# Mutating a minibinder against an Rrf2 family regulator

The target is an Rrf2 family transcriptional regulator from the Patescibacteria group.

Target sequence: MIGLKRETDYAIQLLNFLAAKKKGFSSLKKFADISGISFWFLQKIARKLSLAGMITAGQGIKGGYKLKSAKNLNLLEVIKAMEGRVVFAPCLCEDAVDCAGKNRKCFTKAVSAKINKGMVKMLRGVNIYAA

Starting binder sequence: SDYPFKIKFSLDKNGDLIISLYFGNGKAKEFRIKLDDDSYDEEDIDEVFDELQENFAKFIKRLRR

In silico complex, binder last:
């Protein structure tokens, strides 16, 4: 079973909050208060997004974050930043370590690859930021 | 606590691929894809992704208001 992690869902919400701000840095504490998401959890999410180059951290007392670039802000990039991988359908012959039943002529593997490719294409087409 | 969606992949006893989509509230939409003779209908896969894309678009629209 594969699904979006809670961190990724909150990351999308944070990115939309940052995208709505026209200029300057946005307070993580303010978003925590508005969203009800723990400030500590948001700090963890923001750090991952910053390491992935999607947001920029403010310095010192100013703190906070802003979008690094609004261009091509799509769901695939958020998932990559938060989860580090884009495989949504595992290889159904996950004995791939040795692939003991390789008898299926890799057709299960081919279907899994098709599903993963389609997932990547679909996620790239889902825009987080519309303006 | 709630995930925006879950996707489950499984094979039934006939070797057909079952794709179950759960979006928002635990409702599931099930797709059954025949895998006979190393072949499958790409339109069946496209329908799954059409459903996924529609639901993600709805989720994103809610976030923007």
């Amino acid at each position: 079973m594969i699904g979006l992690k809670r961190e990724t869902d909150y990351a999308i919400q944070l990115l939309n909050f940052l995208a709505a701000k026209k200029k300057g840095f946005s307070s993580l504490k303010k978003f925590a208060d508005i969203s009800g998401i723990s400030f500590w959890f948001l700090q963890k999410i923001a750090r991952k997004l910053s390491l992935a180059g999607m947001i920029t951290a403010g310095q010192g007392i100013k703190g906070g974050y802003k979008l690094k670039s609004a261009k091509n802000l799509n769901l695939l990039e958020v998932i990559k930043a938060m989860e580090g991988r884009v495989v949504f359908a595992p290889c159904l012959c996950e004995d791939a370590v040795d692939c003991a039943g390789k008898n299926r002529k890799c057709f299960t593997k081919a279907v899994s690859a098709k599903i993963n490719k389609g997932m990547v294409k679909m996620l790239r087409g889902v825009n987080i930021y519309a303006a | 606590s709630d995930y925006p969606f879950k996707i489950k992949f499984s094979l039934d006893k006939n070797g057909d691929l079952i794709i179950s989509l759960y979006f928002g509230n635990g409702k599931a939409k099930e797709f059954r894809i025949k895998l006979d003779d190393d072949s499958y209908d790409e339109e069946d896969i496209d329908e799954v992704f059409d459903e996924l894309q529609e639901n993600f678009a709805k989720f994103i629209k809610r976030l923007r208001r």

All structures and binding effects described here are computed; none is measured.

## 1. Asp2Tyr, Phe56Tyr and Arg64Lys

In the starting binder, loop residue Asp2 grazes target Asp9. On the binder's helix, Phe56 rests against target Leu75, Met122, Leu123 and Val126, while Arg64 hydrogen-bonds to the backbone of target Asn127 and Ile128 and contacts Tyr129 and Ala130. What do these mutations do together?

Prediction: Computed binding goes down, so the starting design remains the running best. The candidate cannot be placed reliably on the target. A tyrosine hydroxyl may suit the nonpolar surroundings of position 56 poorly, but no mutation is isolated.

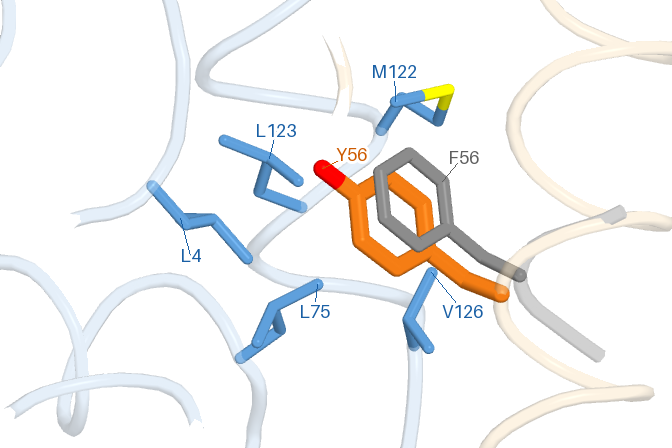
Phe56Tyr, with the old side chain gray, the new one orange, and target residues including Leu75, Met122 and Val126 blue. In every panel, a dashed line is a polar contact in that particular model; the text follows the consensus of the predictions, so the two can differ.

## 2. Glu42Asp

Binder Glu42, on the helix, forms a salt bridge with target Lys114. What happens when the acid is shortened?

Prediction: The mutation is predicted to be beneficial and is carried forward. Asp42 keeps the salt bridge, and binder Phe9 and Leu17 gain contacts with target Met119 and Phe107, respectively. The shorter side chain may hold the charge pair with less loss of flexibility.

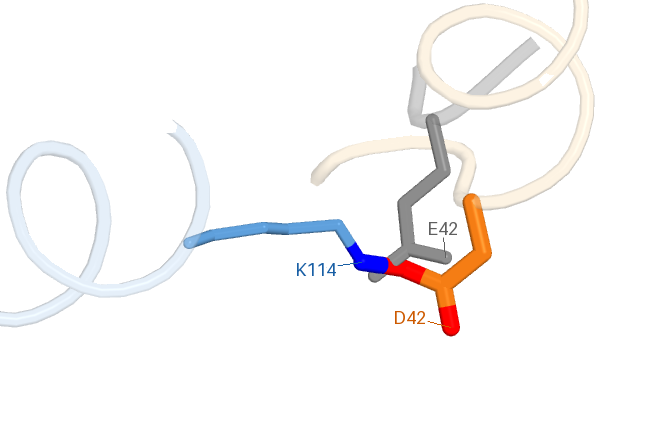
Glu42Asp beside target Lys114.

## 3. Arg64Glu

In the running best, Arg64 lies against target Asn16, Tyr129 and Ala130. How does reversing its charge affect the design?

Prediction: It is expected to reduce affinity, so Arg64 stays. Glu64 hydrogen-bonds to the backbone of target Ala130 but gives up the arginine's packing, which may be worth more.

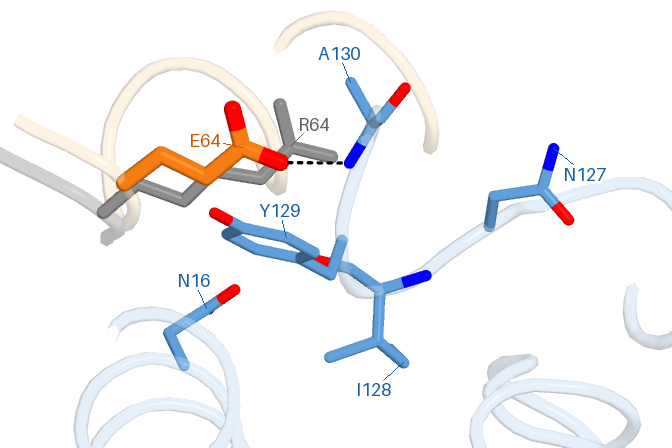
Arg64Glu near target Asn16, Tyr129 and Ala130.

## 4. Phe5Leu, Ile7Val and Lys8Arg

On the binder's first strand, Phe5 and Ile7 pair through backbone hydrogen bonds with target Leu4 and Ile2, respectively, and Lys8 contacts target Met1. What follows from mutating all three?

Prediction: Computed binding goes up, and this candidate becomes the running best. The backbone pairing survives, Val7 lacks the isoleucine's contact with target Met119, and Arg8 only brushes target Met1. Binder Tyr3 gains packing on target Gly3, Leu4 and Lys5, suggesting a better seated strand, though no single mutation can be credited.

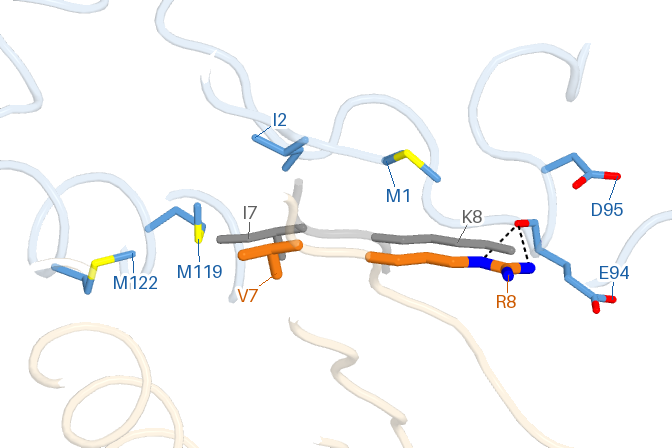
Ile7Val and Lys8Arg with target residues including Met1, Ile2 and Met119.

## 5. Leu5Tyr, Tyr40Phe and Phe49Trp

Binder Leu5 pairs with the backbone of target Leu4, loop residue Tyr40 touches target Val111, and helix residue Phe49 covers target Ile115, Gly118 and Met119. How does this set of aromatic replacements fare?

Prediction: It is predicted to be neutral and is not kept. Tyr5 loses the backbone pairing, Phe40 moves to target Lys114 and Ile115, and Trp49 additionally reaches target Met122. Gains and losses may cancel.

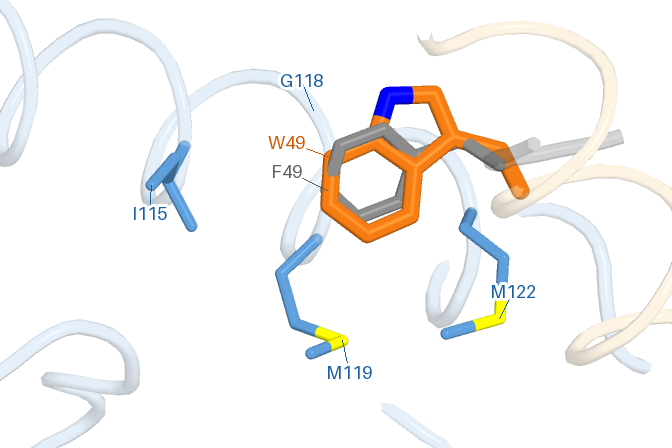
Phe49Trp with target Ile115, Gly118, Met119 and Met122.

## 6. Leu11Gln

Leu11, on the binder's first strand, sits against target Lys105 and Phe107. What does a polar amide do here?

Prediction: Computed binding is about the same, and Leu11 stays. Gln11 still touches target Phe107, though not Lys105. Its methylene groups may supply enough of the leucine's packing.

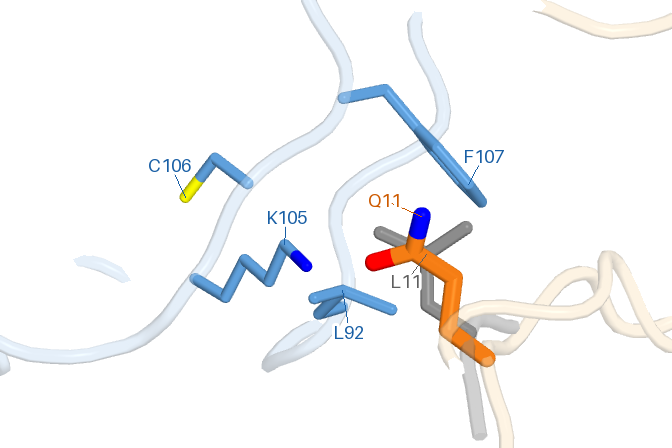
Leu11Gln near target Leu92, Lys105 and Phe107.

## 7. Phe9Ile and Phe49Trp

Binder strand residue Phe9 contacts target Ile2, Leu92, Phe107, Ile115 and Met119, while binder Phe49 lies over target Ile115, Gly118 and Met119. What if the first shrinks and the second grows?

Prediction: The pair is predicted to be strongly deleterious and is discarded. The binder shifts: Ile9 pairs with the backbone of target Leu92 and meets Thr108, Val111 and Ser112, Trp49 trades target Met119 for Met122, and binder Leu5 loses its backbone pairing. Because Phe49Trp also appears in neutral candidate 5, losing the Phe9 ring is the likelier cause, although it is not tested alone.

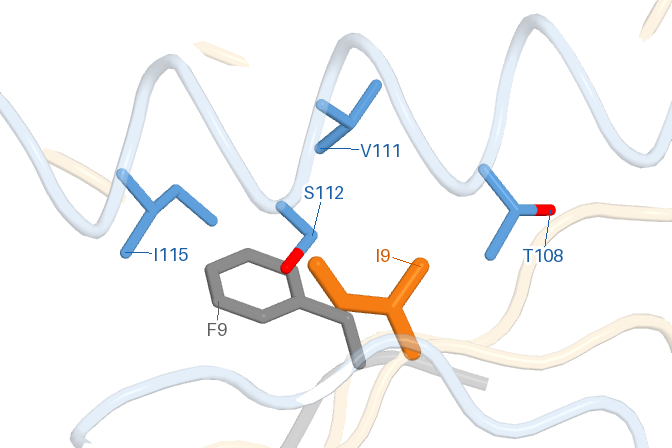
Phe9Ile near target Thr108, Val111 and Ser112, with the old binder laid onto the new pose.

## 8. Lys6Gly

Binder Lys6, in the first strand, leans on target Met1. What is the effect of removing its side chain?

Prediction: Computed binding goes down, leaving the running best unchanged. Gly6 has only faint contact with target Ile2 and Gly3. Glycine's flexibility may loosen the strand that pairs with the target.

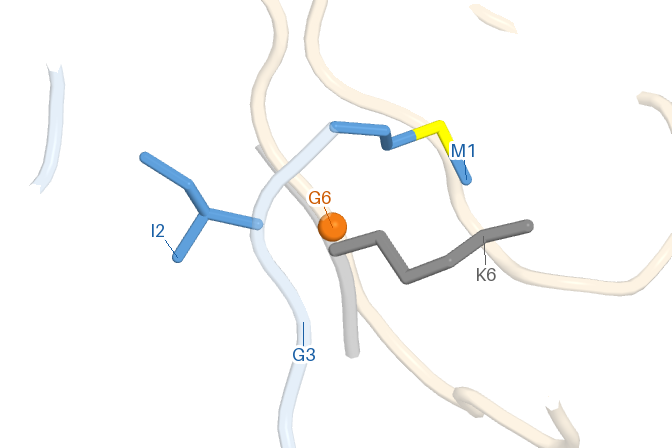
Lys6Gly with target Met1, Ile2 and Gly3.

## 9. Lys6Leu

What if the same binder lysine, still against target Met1, becomes a hydrophobic leucine?

Prediction: This mutation is also expected to reduce affinity and is dropped. Leu6 touches target Ile2 as well as Met1, so the packing at this position does not explain the decline.

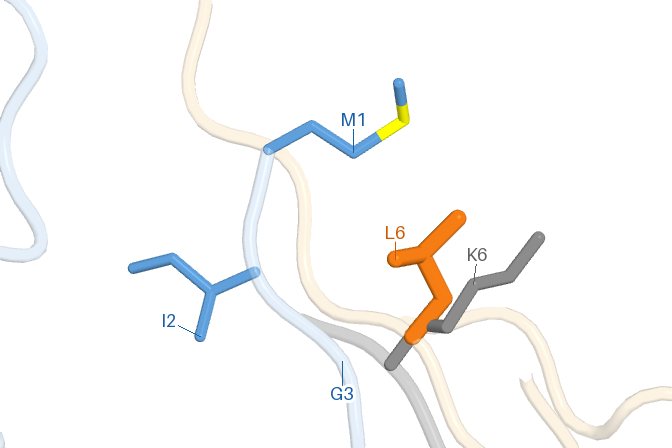
Lys6Leu with target Met1, Ile2 and Gly3.

## 10. Ile60Trp

Ile60, on the binder's helix, nestles among target Ile12, Leu75, Val126 and Ile128. How does a much larger hydrophobic residue fare?

Prediction: Computed binding falls sharply, and Ile60 is retained. No dependable bound arrangement emerges. The indole ring is probably too bulky for the space that isoleucine fills.

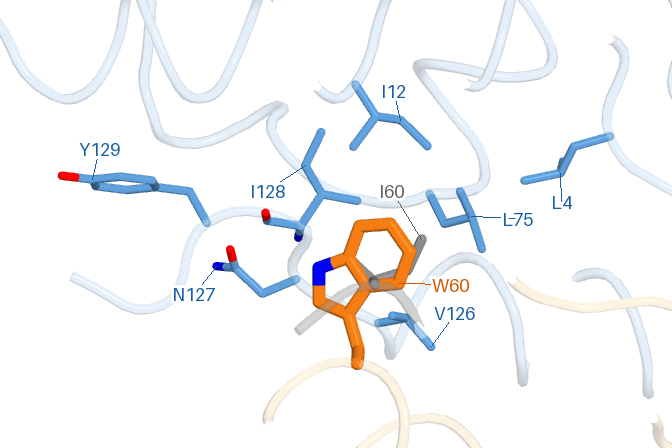
Ile60Trp among target Ile12, Leu75, Val126 and Ile128.

## 11. Gln53Arg

Binder helix residue Gln53 contacts target Met122 and Gly125, hydrogen-bonding to the latter's backbone. What does arginine change?

Prediction: The mutation is predicted to be neutral and is not adopted. Arg53 keeps the packing without the hydrogen bond, suggesting that this bond adds little in this design.

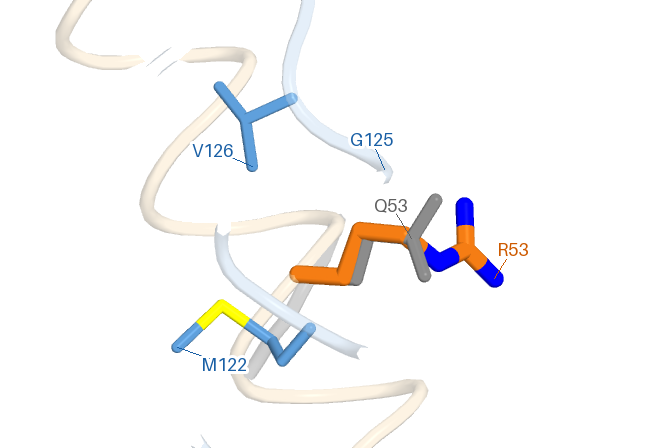
Gln53Arg beside target Met122, Gly125 and Val126.

## 12. Lys6Asn and Ile60Ser

Binder Lys6 touches target Met1, and binder Ile60 sits among target Ile12, Leu75, Val126 and Ile128. What happens when both become smaller, uncharged polar residues?

Prediction: The candidate is expected to reduce affinity greatly and is set aside. Its position on the target is uncertain. Serine probably leaves a hydrophobic pocket underfilled, but Asn6 may contribute too.

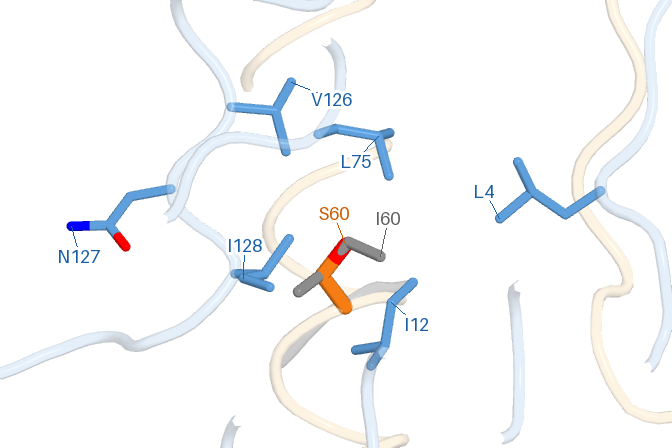
Ile60Ser among target Ile12, Leu75, Val126 and Ile128.

## 13. Pro4Thr

Pro4, at the start of the binder's first strand, rests on target Asp9. What does threonine do in its place?

Prediction: It is expected to enhance affinity and joins the running best. Thr4 only skims target Leu4 and Asp9, so its contacts do not explain the gain. Threonine favors strands and has the backbone NH that proline lacks, which may help strand pairing.

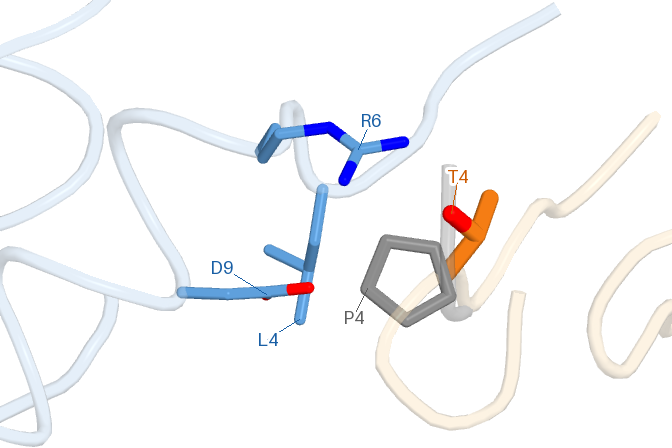
Pro4Thr near target Leu4, Arg6 and Asp9.

## 14. Gln53Arg

With Thr4 in place, binder Gln53 still contacts target Met122 and Gly125, but its hydrogen bond goes to the Met122 backbone. How does arginine fare in this background?

Prediction: Here it is predicted to be deleterious, so Gln53 stays. Arg53 touches only target Met122, and binder Arg64 loses contact with target Asn16. This extra loss of packing may account for the difference from candidate 11.

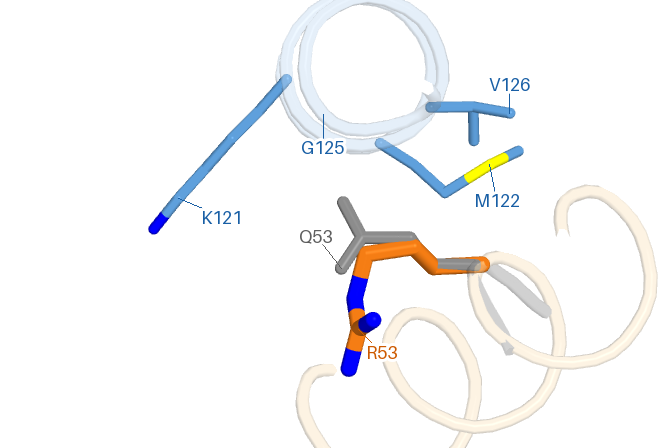
Gln53Arg beside target Lys121, Met122 and Gly125.

## 15. Phe56Asp

Phe56, on the binder's helix, presses against target Leu75, Met122 and Leu123. What follows when a small acid replaces the ring?

Prediction: Computed binding goes down steeply, and the mutation is rejected. The modelled binder finds no well-defined placement. Aspartate likely sacrifices the ring's packing while bringing a charge into a nonpolar patch.

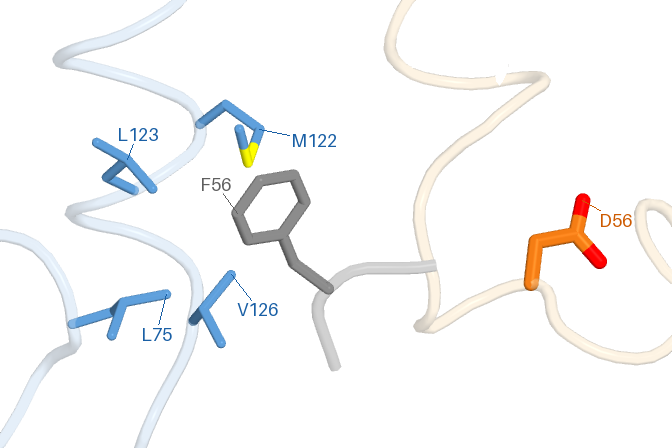
Phe56Asp near target Leu75, Met122 and Leu123, with the variant laid onto the earlier design's pose.

## 16. Phe9Asn and Leu63Gln

Binder Phe9 now contacts target Phe107, Ile115 and Met119, and Leu63, late in the binder's helix, contacts target Asp9 and Ile12. What do amides do at these sites?

Prediction: Together they are predicted to be strongly deleterious, and neither is kept. The binder moves, leaving Asn9 against target Ala89. Gln63 still touches target Ile12 and hydrogen-bonds to target Asp9 and Gln13. These bonds apparently cannot offset the lost hydrophobic packing, though the mutations are not separated.

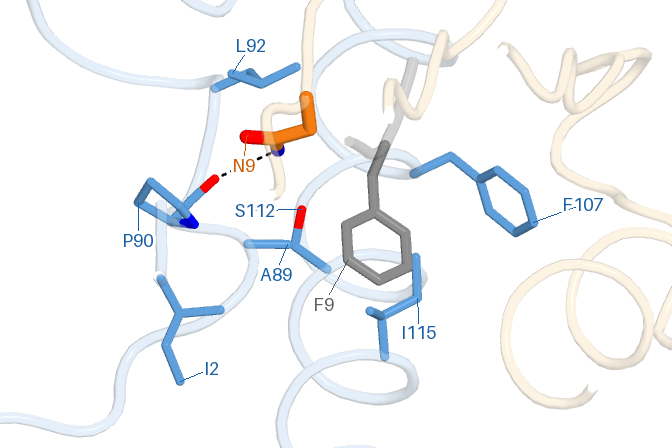
Phe9Asn with target residues including Ala89, Phe107 and Ile115.

## 17. Lys6Ala and Tyr22Ile

Binder Lys6 now touches target Met1 and Gly3, while Tyr22, on the binder's second strand, has no consistent target contact. What happens when both become smaller and nonpolar?

Prediction: Computed binding goes up, and both mutations are kept. Ala6 contacts target Met1, and Ile22 grazes it. Binder Tyr3 gains packing on target Met1 and a hydrogen bond to its backbone, and binder Val7 reaches target Met119. The smaller residues may let the target's N-terminus settle closer, but neither can be credited alone.

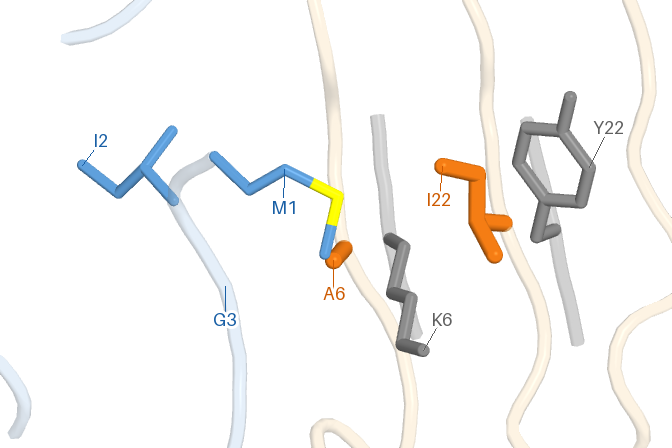
Lys6Ala and Tyr22Ile with target Met1, Ile2 and Gly3.

## The final design and what the target favors

Candidate 17 is the overall best, with predicted binding far better than that of the starting design. It carries Pro4Thr, Phe5Leu, Lys6Ala, Ile7Val, Lys8Arg, Tyr22Ile and Glu42Asp, and its interface is modelled with confidence.

Final binder sequence: SDYTLAVRFSLDKNGDLIISLIFGNGKAKEFRIKLDDDSYDDEDIDEVFDELQENFAKFIKRLRR

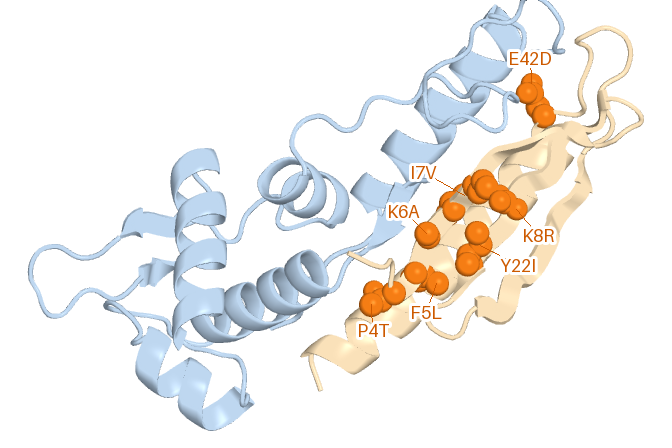
The final complex, with the target pale blue, the binder pale orange, and side chains that differ from the start as orange spheres.

The predictions favor a binder strand that pairs with the target's N-terminal strand, with Thr4 and Leu5 bonding to target Leu4, Val7 bonding to target Ile2, and Tyr3 packed alongside. Threonine is preferred to proline at binder position 4. At position 6, alanine is favored in combination with Ile22, whereas glycine and leucine alone are disfavored.

They also favor well-fitted hydrophobic side chains on the target's nonpolar surface. Binder Phe9 covers target Phe107, Ile115 and Met119. Along the binder's helix, Phe49 lies over target Ile115 and Gly118, Phe56 meets target Leu75 and Met122, and the medium-sized Ile60 fits against target Ile12 and Ile128. Around this core, the preferred binder residues are a short acid at position 42 for target Lys114, glutamine at 53 for the target backbone, and arginine rather than glutamate at 64.

The largest predicted losses all involve mutations at binder positions 9, 56 or 60. The changes to avoid are therefore removing the rings at 9 and 56, making any of these three sites polar, and crowding position 60 with a bulky ring.